Substitutions in a minibinder against a replication protein from Bacilli

The target was a replication protein from Bacilli: MTSRKTKDERTRNWTFVVYPESAPENWREFLDELHVPWVESPLHDKDVNPDGELKKPHWHVLIMFSGKKTYDQIREITQKIRSPNPQKCANAKGMVRYFAHMDNPEKFQYAKSDIIAHGGAEIASYLSVTSAERYELIREMMSLVLLQSFKSTIK

The starting binder was: MDLEFIFELAAEIFENKEALREFVIREGKRRGYKAYYDEDDPNMVHLEDEDGIVMLVPLGDVQ

Predicted starting complex, target first:
């Protein structure tokens, strides 16, 4: 028996690139019919290689299944839309932020409002809102209760 | 605990990007992955298994 220790190849979150040059016109419709949440980046048509040449235009896609899927299951999807092979994604928040280069100030900055959530994907908290939401909650609580008490004590 | 969950959590709790980067590389190698940075993005780690399947680990915005 030639078994080997295998890492679990399955995961819930997968990412791949879609090229307008090769994708069928209905590629979004195809993904929508899978009935799973997925996220579409802005069209990356301003990315440059280290030598200064423009990269071929592309979209980034993150697809988020409720159950784990194998590489071959996702490759079946990418092959039907003529995309490169998929990759696993370990950090969905970081990937969605990457779609607009939010954490890469040295790169061209795409508008985060051009990120499109499909199939009920919930990404608002990923777009730097998690920290902002926490700060806003803290600020609201402090302004109503703790901040008023604290201000009185200091004075 | 799944590696994907561990890295998602680490991205939320690490104080700086260098520490997160070191953690992802070290943990990936400990688990038998070939760990390397993306060619164009030092804030994107590749963890490649023996079958050539890659897990992307965006380091994101570190607290």
């Amino acid at each position: 028996m030639t078994s080997r220790k295998t890492k679990d190849e399955r995961t819930r979150n997968w990412t791949f690139v879609v090229y307008p040059e090769s994708a069928p016109e209905n590629w979004r419709e195809f993904l929508d019919e899978l009935h799973v949440p997925w996220v579409e980046s802005p069209l990356h048509d301003k990315d440059v290689n280290p030598d200064g040449e423009l990269k071929k235009p592309h979209w980034h896609v993150l697809i988020m299944f409720s159950g784990k899927k194998t590489y071959d299951q996702i490759r079946e999807i990418t092959q039907k839309i003529r995309s490169p092979n998929p990759q696993k994604c370990a950090n969905a928040k970081g990937m969605v932020r990457y779609f607009a280069h939010m954490d890469n100030p040295e790169k061209f900055q795409y508008a985060k409002s051009d990120i499109i959530a499909h199939g009920g994907a919930e990404i608002a908290s990923y777009l730097s809102v998690t920290s902002a939401e926490r700060y806003e909650l803290i600020r609201e609580m402090m302004s109503l209760v703790l901040l008023q008490s604290f201000k009185s004590t200091i004075k | 605990m799944d590696l994907e969950f561990i890295f998602e959590l680490a991205a939320e709790i690490f104080e700086n990007k260098e520490a997160l980067r070191e953690f992802v590389i070290r943990e990936g190698k400990r688990r038998g992955y070939k760990a390397y940075y993306d060619e164009d993005d030092p804030n994107m780690v590749h963890l490649e298994d023996e079958d050539g399947i890659v897990m992307l680990v965006p380091l994101g915005d570190v607290q």

All structures and outcomes were computed rather than measured, each effect coming from a comparison of predicted interfaces.

1. I'd call p.Phe5Asp/p.Asn43His a winner for predicted binding over the starting design. Binder position 5, in the first helix, had no persistent target contact as either residue, and loop residue 43 only grazed target Asp103 and Asn104 before and after. The contacts did not explain the gain, and neither substitution could be credited alone. This mutant became the parent, the design on which further mutants were built and against which they were judged.

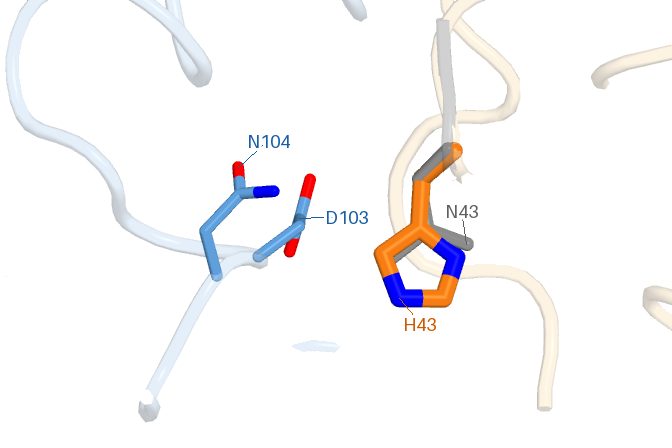
The p.Asn43His site, with the old side chain in gray, the new one in orange, and target Asp103 and Asn104 in blue. Only one of the repeated predictions is pictured each time, with dashes for its possible hydrogen bonds; the description keeps to bonds found in a majority of the models.

2. After p.Leu56Tyr, the modelled interface was plausibly about as stable as before. In the binder's third strand, tyrosine preserved leucine's packing against target Gln87 and Met95 and its backbone hydrogen bonds with Lys88 and Ala90. It also reached target Thr15, and the binder shifted. The larger ring was apparently accommodated without net benefit, and the parent was retained.

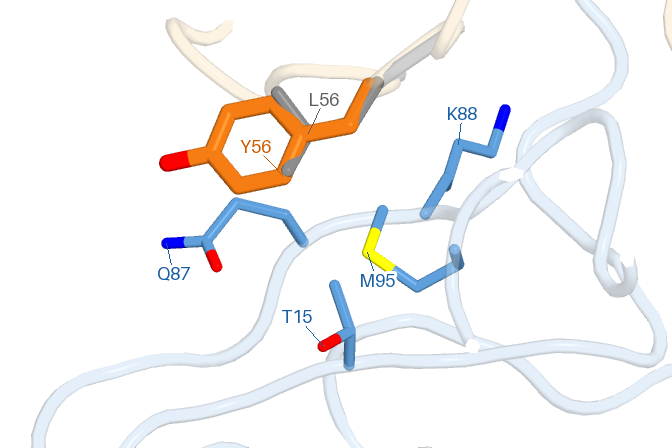
The p.Leu56Tyr site with target Thr15, Gln87, Lys88 and Met95.

3. With p.Ile53Trp/p.Leu59Gln, affinity was predicted to decrease. Binder Ile53 had rested against target Tyr71 and Lys88, whereas tryptophan kept only Tyr71. Position 59 had no lasting contact in either form. Among other rearrangements, binder Glu12 lost its salt bridge to target Lys93. Either substitution could have been responsible, and neither was kept.

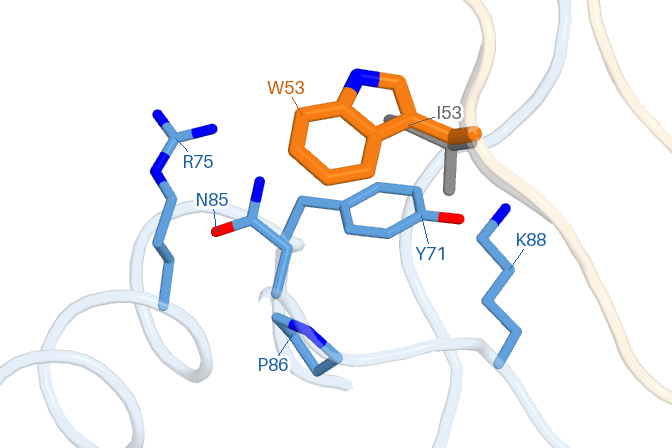
The p.Ile53Trp site with target Tyr71, Arg75 and Lys88.

4. I'd call p.Val54His/p.Pro58His a heavy loser for predicted binding. Binder Val54 had paired its backbone with target Lys88, while Pro58 had fitted against target Asn91, Gly94 and Met95. The mutant could not be placed reliably on the target. Larger, polar rings may have disrupted the strand's close fit, although their effects could not be separated.

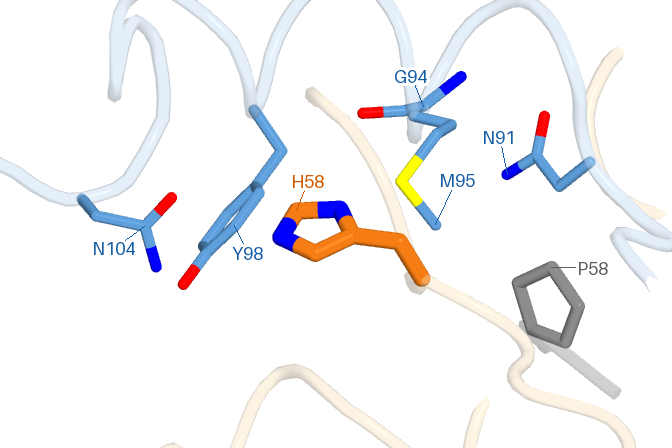
The p.Pro58His site with target Asn91, Gly94, Met95 and Tyr98.

5. The modelled interface after p.Val57Trp was plausibly far less stable. Binder Val57 had only brushed target Ala90. Tryptophan packed against it, but the binder moved, separating its Glu4, Glu12 and Val54 from target Ala90, Lys93 and Gln87, respectively. The added bulk seemed to gain local contact at the expense of the wider fit.

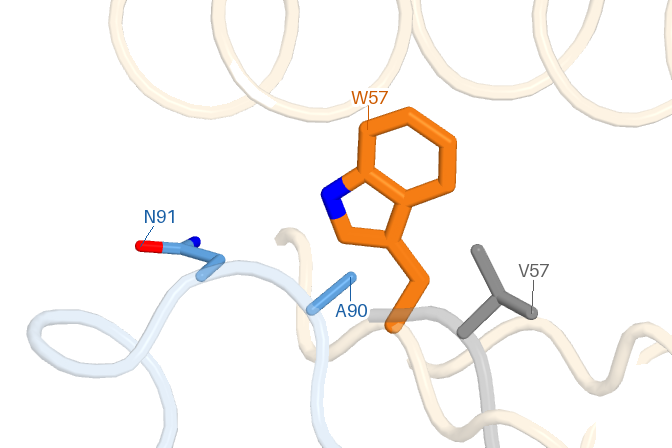
The p.Val57Trp site with target Ala90 and Asn91.

6. With p.Phe7Glu, affinity was expected to fall sharply. Phe7, in the binder's first helix, had lain against target Ala90, and glutamate left no dependable bound arrangement. A carboxylate, which is costly to remove from water, was probably a poor partner for the alanine's methyl group.

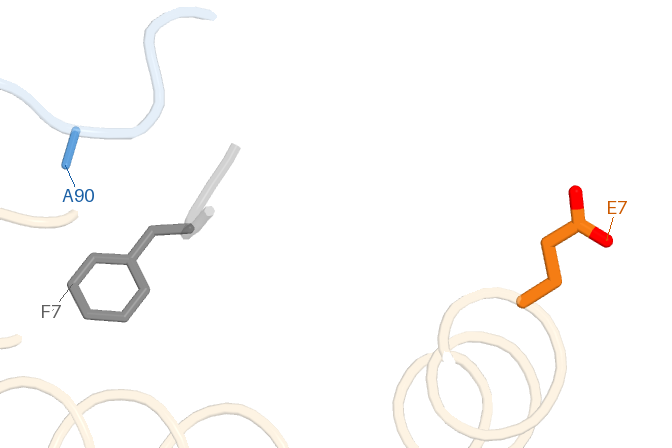
The p.Phe7Glu mutant laid onto the parent's pose, beside target Ala90.

7. I'd call p.Glu4Gln neutral for predicted binding. Glutamine retained binder Glu4's hydrogen bond to target Thr11 and its packing on Ala90, while adding contact with target Asn13 and a hydrogen bond to the Arg12 backbone. The negative charge thus appeared dispensable, but the extra contacts brought no evident advantage, and Glu4 stayed.

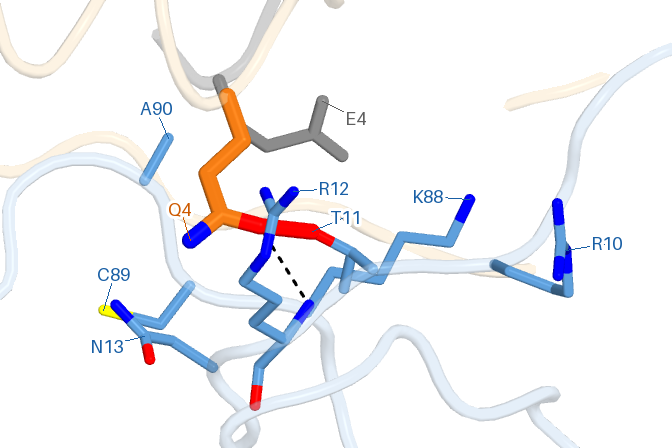
The p.Glu4Gln site with target Thr11, Arg12, Asn13 and Ala90.

8. After p.Glu4Tyr, the predicted interface was plausibly less stable. Tyrosine leaned on target Thr11 without hydrogen bonding to it and no longer met Ala90. The bridge from binder Glu12 to target Lys93 also disappeared. Taken with the glutamine mutant, this suggested that position 4 suited a flexible polar side chain able to bond with Thr11.

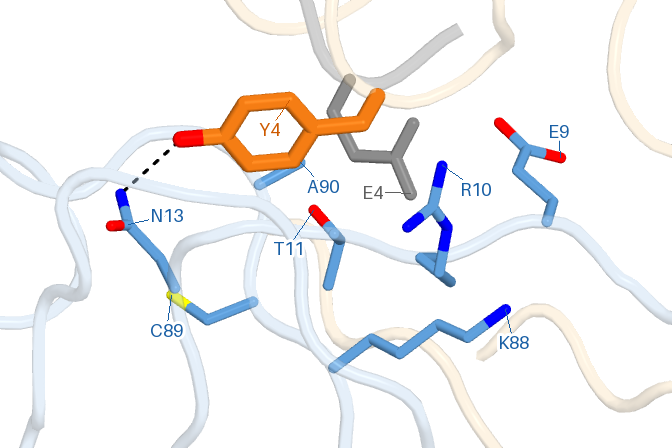
The p.Glu4Tyr site with target Thr11, Asn13 and Ala90.

9. In the case of p.Asp51Asn, affinity was predicted to stay about level. Binder loop residue Asp51 had made only glancing contact with target Lys5, whereas asparagine hydrogen bonded to target Glu9. Such a bond may do little more than replace one to water. The parent was unchanged.

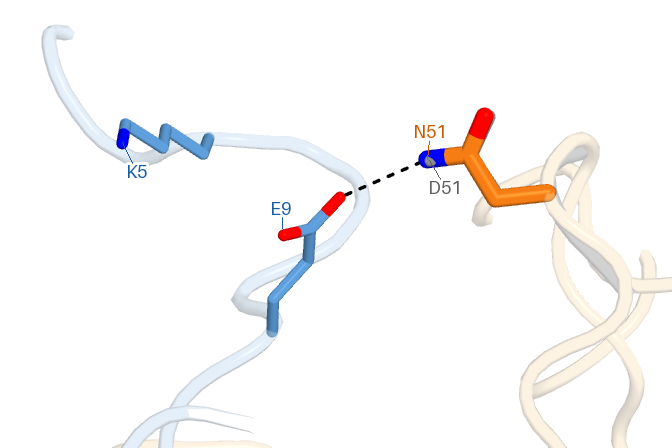
The p.Asp51Asn site with target Lys5 and Glu9.

10. I'd call p.Pro58Asn a loser for predicted binding, by a wide margin. Binder Pro58 had combined a backbone hydrogen bond to target Asn91 with packing on Asn91, Gly94 and Met95. With asparagine, no convincing complex emerged. Proline's compact nonpolar ring and restrained backbone probably both mattered, a reading consistent with the double histidine mutant.

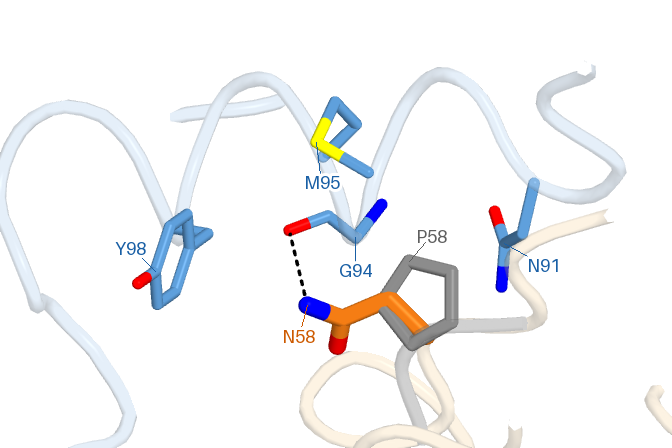
The p.Pro58Asn site with target Asn91, Gly94, Met95 and Tyr98.

11. The computed interface after p.Leu59Lys was plausibly much less stable. Binder Leu59 had held no consistent target contact, yet lysine left the binder's placement uncertain. Direct contacts did not explain this, though leucine may have supported the binder's own structure just beyond the third strand.

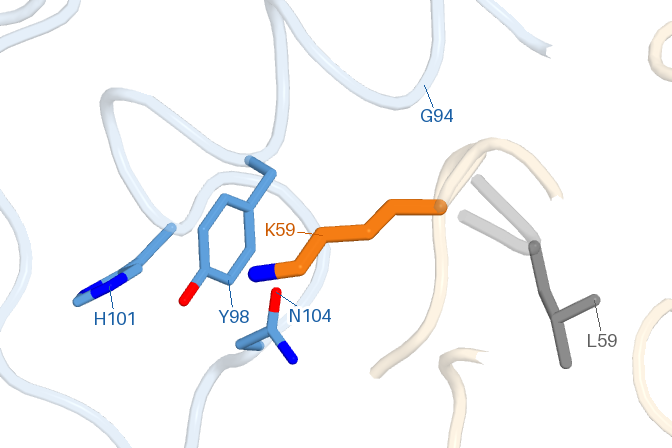
The p.Leu59Lys mutant laid onto the parent's pose, with target Gly94, Tyr98, His101 and Asn104.

12. With p.Glu15Asp, affinity was predicted to increase. Neither acid at this binder loop position engaged the target steadily. Elsewhere, binder Glu50 gained a salt bridge to target Lys7, and binder Asp61 bridged to target Lys93 and packed against Arg97. The shorter side chain presumably acted indirectly, perhaps by adjusting its loop. This mutant became the parent.

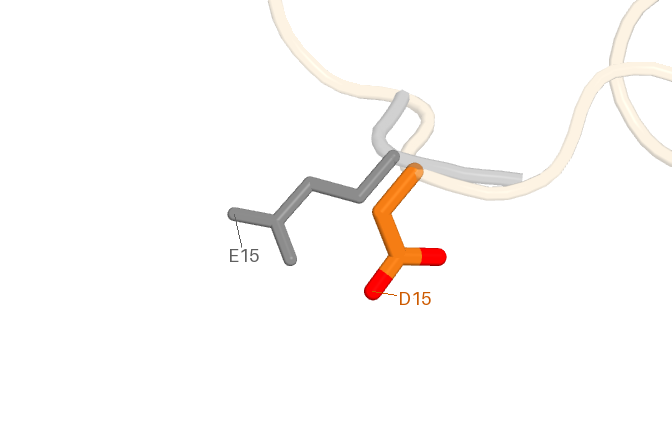
The p.Glu15Asp site, with no target residue near enough to be drawn.

13. I'd call p.Tyr33Phe a severe loser for predicted binding. Binder Tyr33 had packed against target Lys7. Phenylalanine made no lasting contact, and binder Asp49 also lost touch with that lysine. Since only a hydroxyl was removed, that group probably helped to arrange the binder's loops around Lys7.

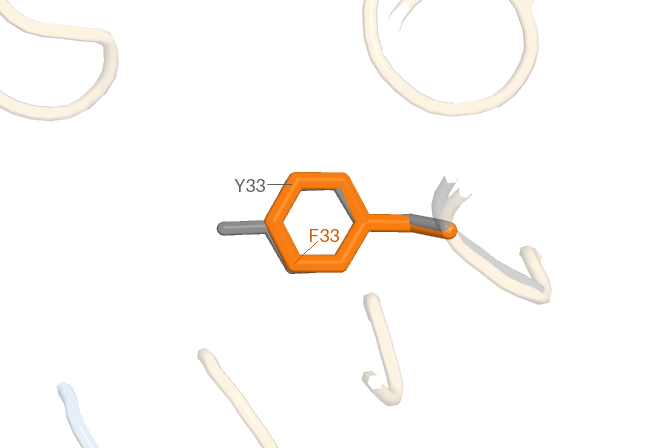
The p.Tyr33Phe site, with the parent laid onto the mutant's pose and no target residue near enough to be drawn.

14. After p.His43Arg, the modelled interface was plausibly less stable. In this parent, binder His43 lay against target Asn104 and hydrogen bonded to Glu106. Arginine exchanged these for packing on target Asp103 and a bond to its backbone, while binder Asp61 left target Arg97. Despite the nearby acids, arginine formed no salt bridge, perhaps because its length was unsuitable.

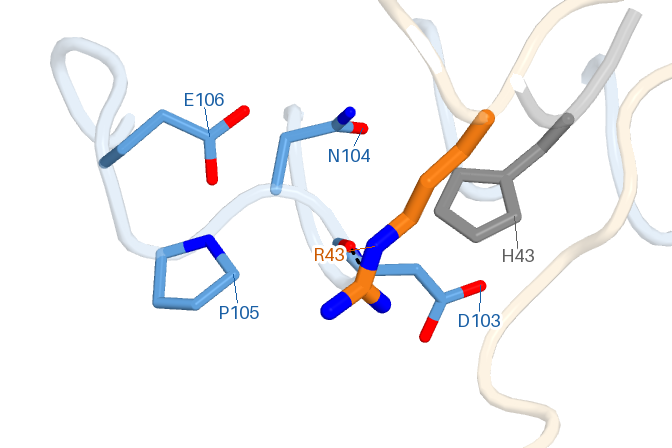
The p.His43Arg site with target Asp103, Asn104, Pro105 and Glu106.

15. In the case of p.Phe7Arg, affinity was expected to drop steeply. Binder Phe7 had covered target Ala90, and the arginine mutant had no well-defined position on the target. Both charges had now fared badly here, suggesting a need for nonpolar packing, against the target or also within the binder.

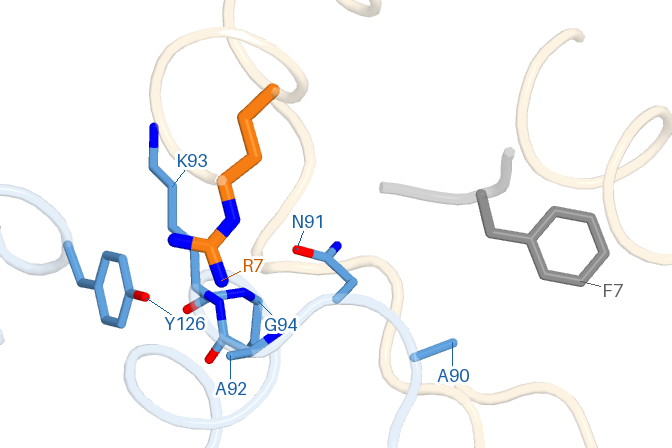
The p.Phe7Arg mutant laid onto the parent's pose, with target Ala90, Asn91, Lys93 and Tyr126.

16. I'd call p.Asp51Lys a winner for predicted binding. Binder Asp51, which in this parent formed a salt bridge with target Lys5, gave way to a lysine that both bridged to and packed along target Glu9. The binder shifted, its Lys17 bonding to the backbone of target Asp103 and its Asp49 leaving target Lys7. Lysine's reach and charge may have supplied what asparagine had lacked. This mutant became the parent.

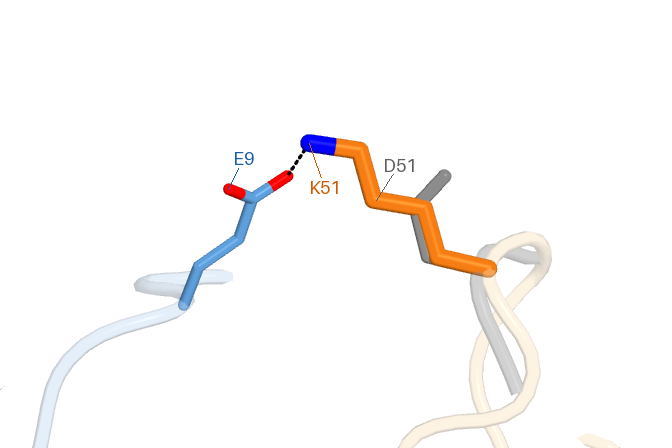
The p.Asp51Lys site with target Glu9, the previous parent laid onto the mutant's pose.

17. The predicted interface after p.Ala10Gln/p.Lys51Arg was plausibly far less stable. Binder Arg51 kept lysine's interactions with target Glu9 and added a salt bridge to Asp72, while binder position 10 had no steady contact before or after. However, binder Glu12 lost its bridge to target Lys93. Glutamine might have disturbed the first helix, but the loss could not be assigned to either substitution.

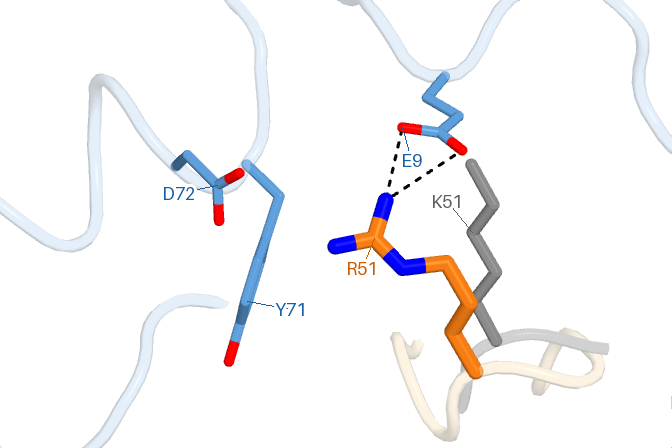
The p.Lys51Arg site with target Glu9, Tyr71 and Asp72.

18. With p.Ile53Val/p.Val54Arg, affinity was predicted to decline. The shorter binder Val53 still touched target Tyr71 but no longer Lys88, whereas binder Arg54 preserved the packing on target Gln87 and the backbone pairing with Lys88. Binder His43 regained its bond to target Glu106, and binder Lys17 lost its bond to target Asp103. Reduced packing at position 53 was a possible cause, but it was not isolated, and the parent stood.

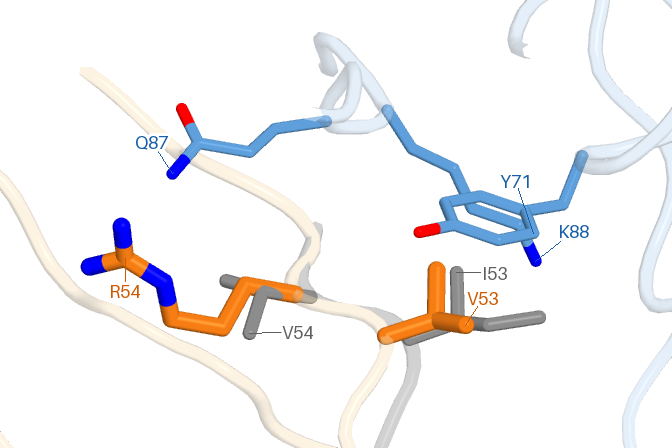
The p.Ile53Val/p.Val54Arg sites with target Tyr71, Gln87 and Lys88.

The best design overall was mutant 16, which carried p.Phe5Asp/p.Glu15Asp/p.Asn43His/p.Asp51Lys. Its interface was confidently modelled, and its predicted binding was far better than that of the starting design.

Its sequence was: MDLEDIFELAAEIFDNKEALREFVIREGKRRGYKAYYDEDDPHMVHLEDEKGIVMLVPLGDVQ

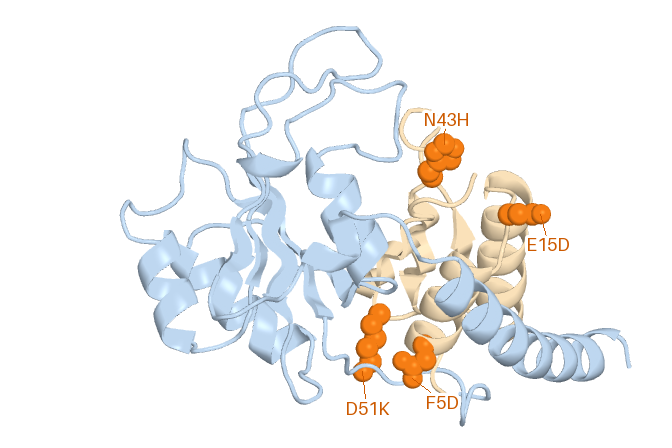
The whole final complex, with the target in pale blue, the binder in pale orange, and side chains that differ from the start as orange spheres.

The predictions favored a binder whose third strand paired, through the backbones of Val54 and Leu56, with target Lys88 and Ala90. The preferred side chains there were nonpolar and of modest size: Ile53 against target Tyr71 and Lys88, Val57 beside target Ala90, and Pro58 against target Asn91, Gly94 and Met95. Position 56 accepted leucine or tyrosine. The binder's first helix completed this patch with the nonpolar ring of Phe7 on target Ala90, and glutamate or glutamine at position 4 bonded to target Thr11.

Around this center, the predictions favored complementary charges. In the final complex, binder Lys51 met target Glu9, and binder Asp5, Glu12 and Glu50 met target Arg12, Lys93 and Lys7, respectively. Every mutant that lost the Glu12 bridge was predicted to bind less well, although that link was only an association. In the binder's loops, tyrosine was preferred to phenylalanine at 33, histidine to arginine at 43, and aspartate to glutamate at 15. The changes to avoid, by these predictions, were a charge at 7, tyrosine at 4, tryptophan at 57, replacement of Pro58, and lysine at 59, even though Leu59 made no steady contact with the target.